A tyrosine on a helix near the target's C-terminus dominated the binding site, for every helix of the starting binder, a 68-residue miniprotein, touched it. The target was a helix-turn-helix domain protein from Ruminococcus. All structures and effects on binding described here came from computational prediction, and none from laboratory measurement.

Target sequence: MDELNYMEIGARIRKSRESQMFTQEKLAEMLDVSVKFISDIELGAKGMSLKTLNKLSQSLLITTDYILYGNDSEAEIGEIMMLLQKCPTEKRKYAVDLLKVYVRSIDSKC

Starting binder: SEERALRRFMVRSARDLLRQLLEAMESGKSAAEVIARSLARALGLEESDPYVAEQARELDPIYQKLAQ

Backbone model:
Amino acid sequence: MDELNYMEIGARIRKSRESQMFTQEKLAEMLDVSVKFISDIELGAKGMSLKTLNKLSQSLLITTDYILYGNDSEAEIGEIMMLLQKCPTEKRKYAVDLLKVYVRSIDSKC
Amino acid sequence: SEERALRRFMVRSARDLLRQLLEAMESGKSAAEVIARSLARALGLEESDPYVAEQARELDPIYQKLAQ
Repeated sequence: MDELNYMEIGARIRKSRESQMFTQEKLAEMLDVSVKFISDIELGAKGMSLKTLNKLSQSLLITTDYILYGNDSEAEIGEIMMLLQKCPTEKRKYAVDLLKVYVRSIDSKC
Repeated sequence: SEERALRRFMVRSARDLLRQLLEAMESGKSAAEVIARSLARALGLEESDPYVAEQARELDPIYQKLAQ
């Protein structure tokens, strides 16, 4: 948290809000906060409580990790989760194990 | 940054492999070729490269358990 970039966090929140076609007013209503508070967060002028972070994550349907750190692989991770759901539940661990070994094989050689 | 680019590449490669393996399972095709080709592409190596072959052999038993 002490390594956070508030400008980048705000930008990701703004992008996510706009992609869902929410106004700042609508988002403020959803979080029970002022519009100014949303505006300040999106401009990187203010930090937020863990409670507010959680509400933003739930309201915008994005992870707290994405908000804080900007995981550029979120779409690909979502696709992996969809593909894992095609596996029977009891066999999903084998798919995860396979991916772990695969990633390690690439990482070890690089 | 370079670290984020590498991380994104590895996640994308993993997603592509998983998709191809599930397709191979549906069509009854062998996964050995899929695994070797994916590793070779990711590493910039030939499919015949000894490292690729060795890692594909490690992955094959896990795939067999998944495909049962």

That tyrosine, Y102, belonged to a hydrophobic surface that included the target's I80, L83, L98 and I106, with acidic E76 and E79 alongside. Below, mutations always refer to the binder, and their contact partners to the target.

The first step changed L to Y at position 17 and R to Y at position 19 in helix 1, and E to R at position 58 in helix 3. L17 had rested on Y102, R19 had grazed E79 and L83, and E58 had lain against V101. Predicted binding was weaker. Y17 added L98 and Y19 settled on L83, but binder S13 and L59 lost Y102, suggesting a poorer fit around that ring.

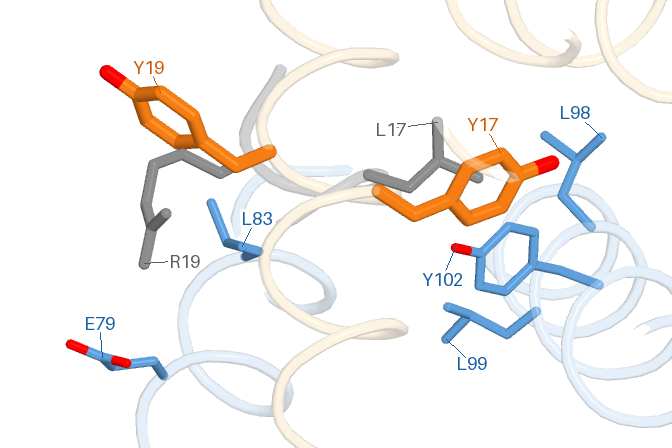
L to Y at position 17 and R to Y at position 19 near target L83, L98 and Y102, with old side chains gray, new ones orange and target residues blue. Only one of the repeated predictions is pictured each time, with dashes for its possible hydrogen bonds; only those that persist from model to model count as bonds in the text.

Next came A to S at position 14, L to F at position 43 and K to P at position 65. A14 had only brushed L99, Y102 and V103, L43 in helix 2 had met I106 and K109, and K65 had touched Y94. The variant scored far below the start and could not be placed reliably. Proline may have disrupted helix 3, although no mutation was isolated.

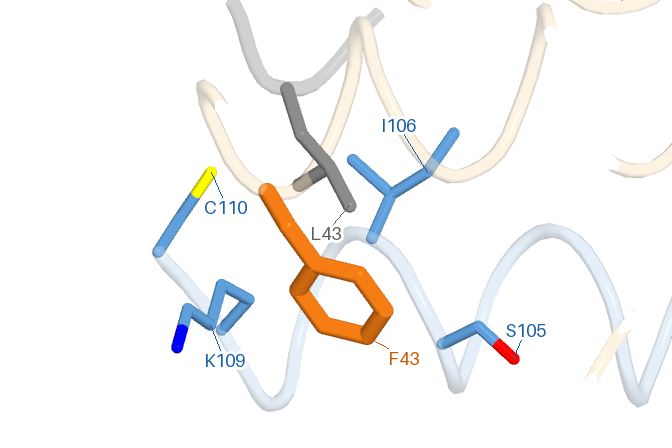
L to F at position 43, with target I106 and K109.

L to W at position 39 was paired with E to Y at position 58, replacing side chains that lay on Y102 and V101, respectively. The pair was predicted to destabilize the complex greatly, and no dependable structure emerged. Tryptophan may have been too large for the space beside Y102.

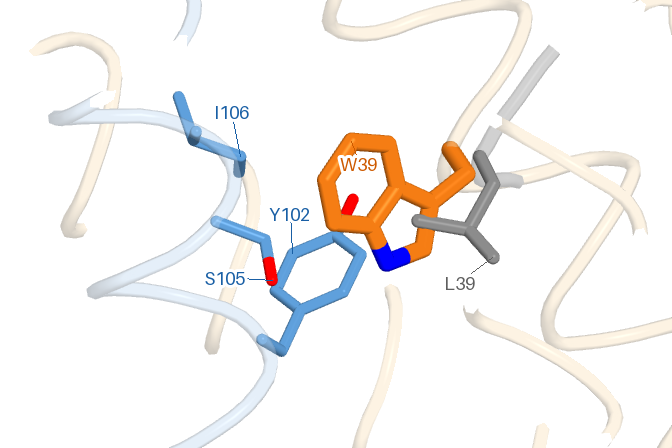
L to W at position 39, with target Y102, S105 and I106.

The following step made S to E at position 13, L to W at position 43 and L to V at position 66. S13 had touched Y102, L43 had met I106 and K109, and L66 had covered K91 and A95. This design came out far behind in the prediction, its placement uncertain. Added charge or bulk beside hydrophobic residues was a plausible cause.

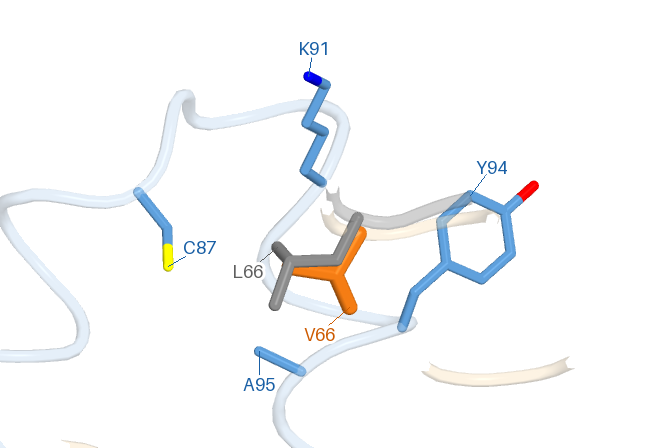
L to V at position 66, with target K91, Y94 and A95.

L to E at position 22, Y to R at position 51 and K to P at position 65 were then combined. L22 had contacted L83, Y51 had lain along K109 and hydrogen-bonded to the S105 backbone, and K65 had touched Y94. Predicted binding was much weaker, with no trustworthy arrangement of the chains. Glutamate beside leucine, arginine beside lysine and proline within a helix were all possible liabilities.

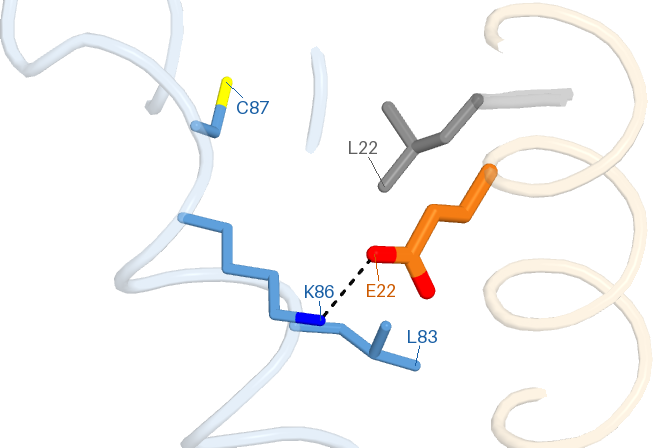
L to E at position 22, with target L83, K86 and C87.

Another step brought R to Y at position 12, L to F at position 21 and L to A at position 59. R12 had formed a salt bridge with E76, L21 had touched L98, and L59 had spanned L98, V101 and Y102. The variant scored far below the start, and its binding mode was unresolved. Alanine probably left a hollow, while tyrosine could not supply the charge.

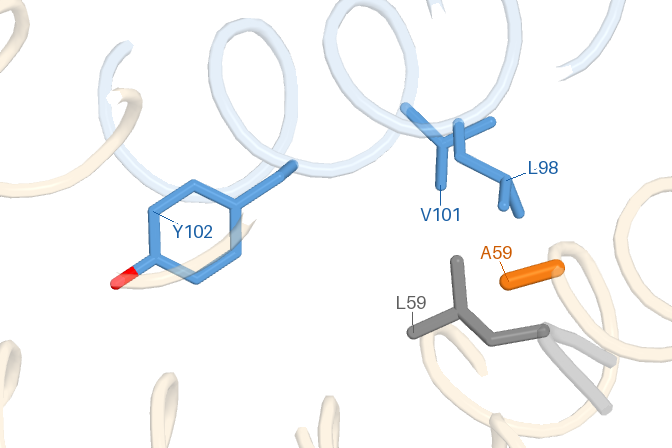
L to A at position 59, with target L98, V101 and Y102.

E to V at position 2 accompanied V to L at position 11 and A to M at position 14. E2, in a loop, had no lasting contact, V11 had met S73 and E76, and A14 had scarcely reached the target. The mutations were predicted to stabilize the complex, and all were kept. V2 remained free, but L11 extended to I77 and I80, and M14 nestled among I80, L99, Y102 and V103. Together, the longer side chains likely filled vacant hydrophobic space.

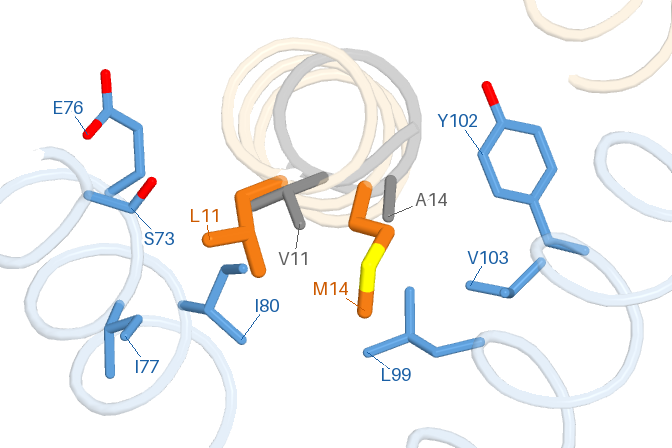
V to L at position 11 and A to M at position 14, with target I77, I80, L99, Y102 and V103.

To that design were added L to S at position 6, previously without a steady partner, and L to I at position 59, which lay over L98, V101 and Y102. The result was predicted to bind more tightly and became the best design so far. S6 grazed D2, I59 kept the same partners, and binder R7 and S38 gained packing against Y69 and Y102, respectively. A subtle improvement in fit was possible, but the contacts did not reveal which mutation mattered.

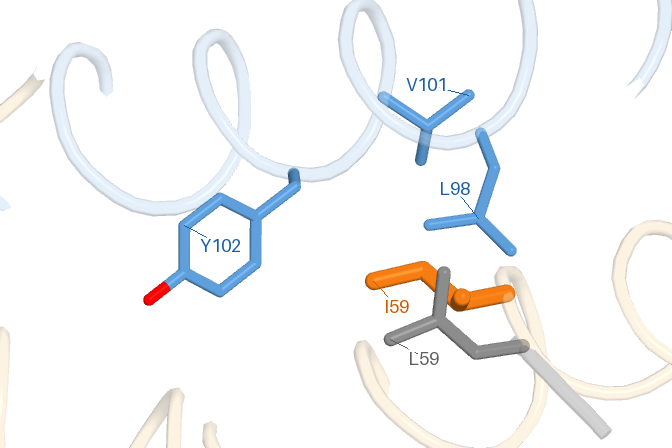
L to I at position 59, with target L98, V101 and Y102.

Aromatic rings entered helix 1 through R to Y at position 7, L to F at position 18 and L to Y at position 21. R7 had paired with D65 and leaned on Y69, L18 had met L83 and L84, and L21 had touched L98. Predicted binding was much weaker, and no reliable complex was obtained. The rings may have crowded sites suited to leucine.

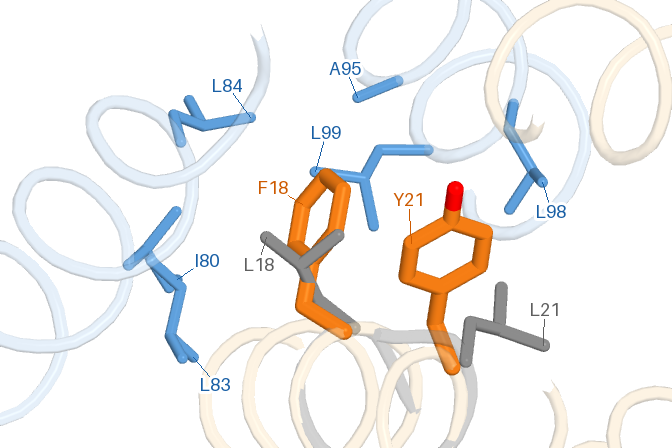
L to F at position 18 and L to Y at position 21, with target L83, L84 and L98.

R to E at position 7 was tried with M to N at position 10 and E to I at position 58. Besides the contacts of R7 with D65 and Y69, M10 had covered V103 and I106, and E58 had touched V101 and paired with R104. The variant came out behind in the prediction. E7 lost its partners, N10 exchanged its packing for a hydrogen bond to D107, and I58 only skimmed V101. Charge reversal near D65 and lost hydrophobic cover were likely costs.

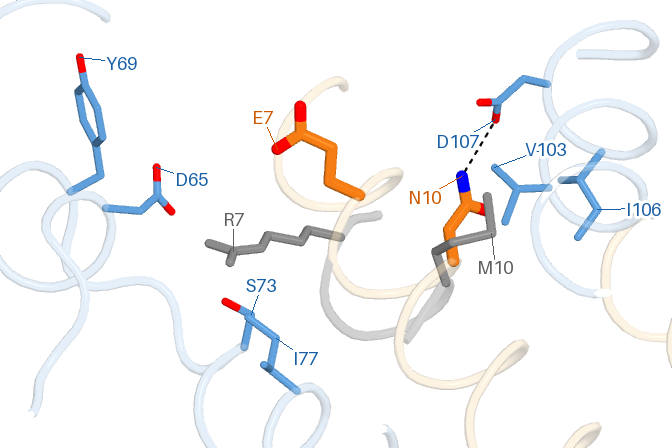
M to N at position 10 and R to E at position 7, with target D65, Y69, V103, I106 and D107.

R to P at position 4 and Q to E at position 64 altered residues with no persistent target contact in the best design so far. Predicted binding was essentially unchanged, and neither was retained. The replacements also stayed clear of the target, and proline was presumably tolerable so near the start of a helix.

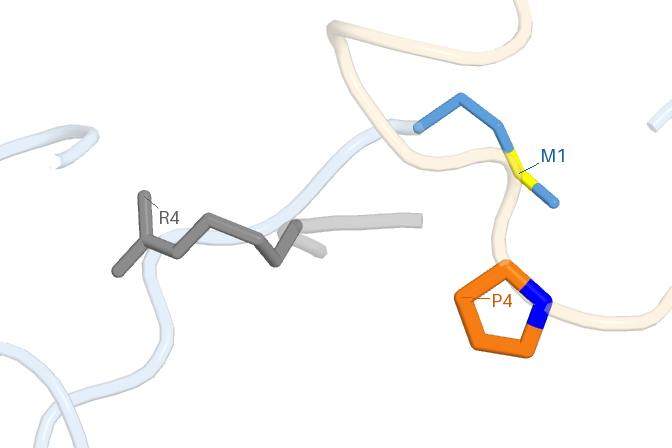
R to P at position 4, with target M1.

L to F at position 11 and R to L at position 15 followed. L11 had contacted E76, I77 and I80, and R15 had formed a salt bridge with E79. This design was predicted to bind more weakly. F11 added S73 and L15 reached I80, while binder R19 took over the bridge. However, binder L18, R19 and L22 lost L84, L83 and K86, respectively, so the new side chains may have shifted helix 1.

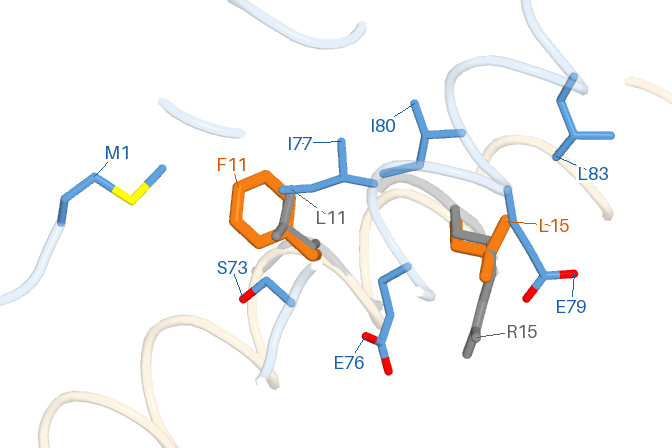
L to F at position 11 and R to L at position 15, with target E76, I77, E79 and I80.

The next step combined R to Y at position 4, R to Y at position 12 and L to P at position 43. R4 had been free, R12 paired with E76, and L43 set against I106 and K109. The variant scored far below the best design so far. Y4 found Y69, but Y12 hardly reached E76, P43 lost its contacts, and binder R7 separated from D65. Lost salt bridges and a proline in helix 2 probably outweighed the gain.

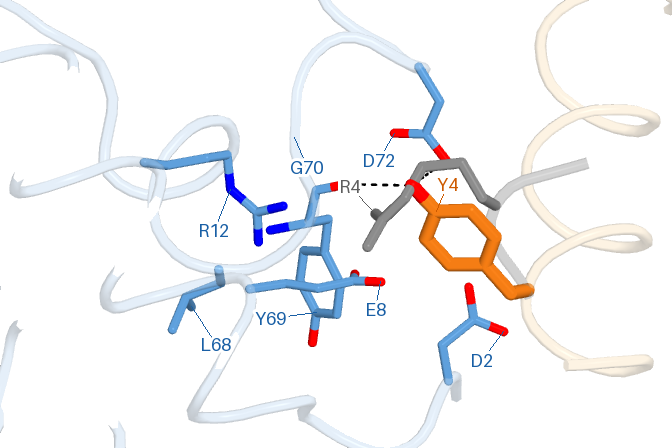
R to Y at position 4, with target D2, Y69 and D72.

Q to E at position 20, away from the target, came with Q to E at position 55, which had hydrogen-bonded to S105. The variant finished about level in the prediction and was set aside. E20 stayed free and E55 preserved the bond, presumably because either side chain can accept one from serine.

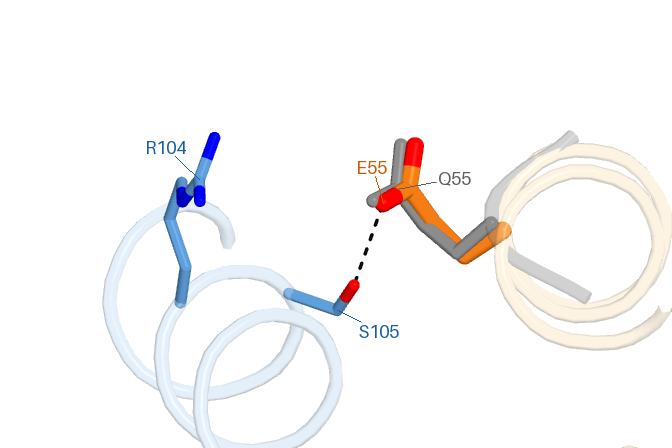
Q to E at position 55, with target R104 and S105.

S to G at position 13, R to A at position 15 and D to N at position 60 were introduced together. S13 had touched Y102, R15 had paired with E79, and D60 had no steady partner. Predicted binding hardly moved, and the mutations were dropped. G13 just brushed Y102 and A15 still touched E79, while binder R12 gained a salt bridge to E79, perhaps compensating. The R15 bridge thus appeared dispensable.

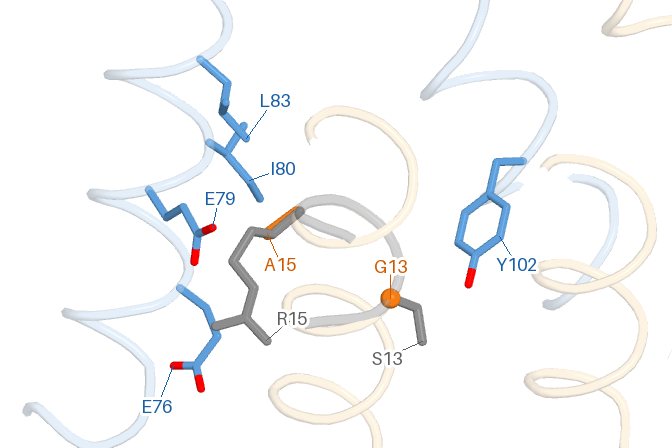
R to A at position 15 and S to G at position 13, with target E79 and Y102.

R to K at position 7 and E to D at position 58 conserved the charges that had paired with D65 and R104, respectively. The variant scored about the same and was not adopted. K7 held D65 without touching Y69, whereas the shorter D58 lost both V101 and R104. Positive charge seemed sufficient at position 7, and the contacts at position 58 expendable.

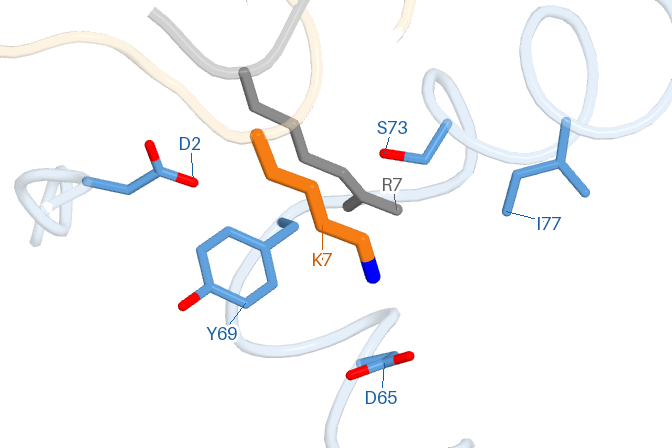
R to K at position 7, with target D65 and Y69.

E to K at position 3, R to Y at position 15 and L to E at position 21 replaced a free residue, the partner of E79 and a contact with L98, respectively. They were predicted to destabilize the complex severely, leaving its geometry in doubt. A carboxylate against L98 was a likely burden, though bulk at position 15 may have contributed.

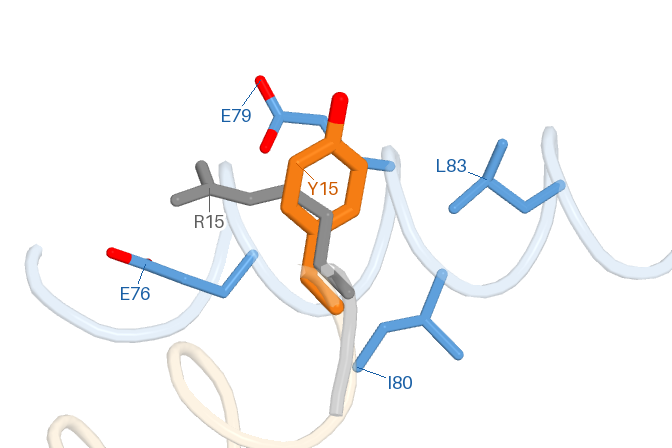
R to Y at position 15, with target E76, E79, I80 and L83.

E to Y at position 3, which lacked a steady partner, was joined by K to D at position 65, which lay on Y94. Predicted binding was similar, and neither was kept. Y3 grazed C110, and the new aspartate retained Y94 while hydrogen-bonding to K91 through the backbone. Charge apparently mattered little at this edge.

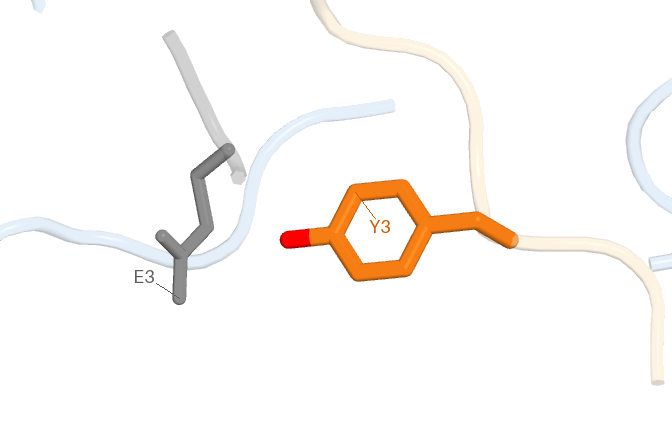
E to Y at position 3.

The best design overall carried V2, S6, L11, M14 and I59, and was predicted to bind far more tightly than the start.

Final binder: SVERASRRFMLRSMRDLLRQLLEAMESGKSAAEVIARSLARALGLEESDPYVAEQAREIDPIYQKLAQ

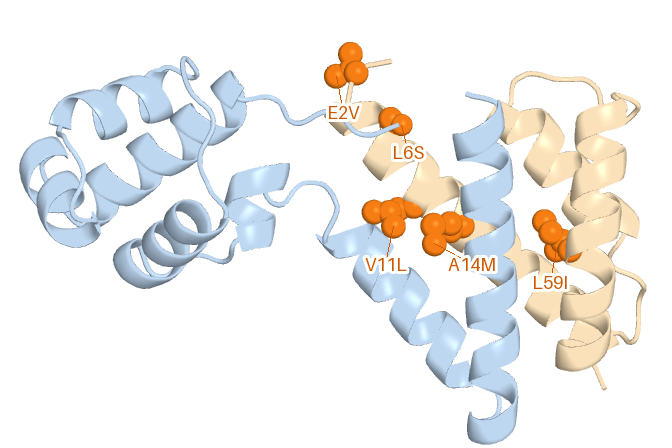
The final complex, with the target pale blue, the binder pale orange and side chains that differ from the start as orange spheres.

The predictions favored a binder that covered the target's hydrophobic surface with closely fitting, nonaromatic side chains. Binder L11 and M14 filled the region from target I77 and I80 to Y102, and I59 spanned L98, V101 and Y102. Binder M10, I62 and leucines at positions 18, 21, 22, 39, 43 and 66 completed that cover. Around it, the predictions favored positive charge at binder position 7 for target D65, arginine at position 12 for E76, and hydrogen bonds from positions 51 and 55 to S105.

Variants with aromatic rings at binder positions 11, 18, 21, 39 or 43, glutamate at 21 or 22, alanine at 59, or proline at 43 or 65 all fell behind in the prediction. These are the substitutions to avoid, although each was tested only alongside other mutations.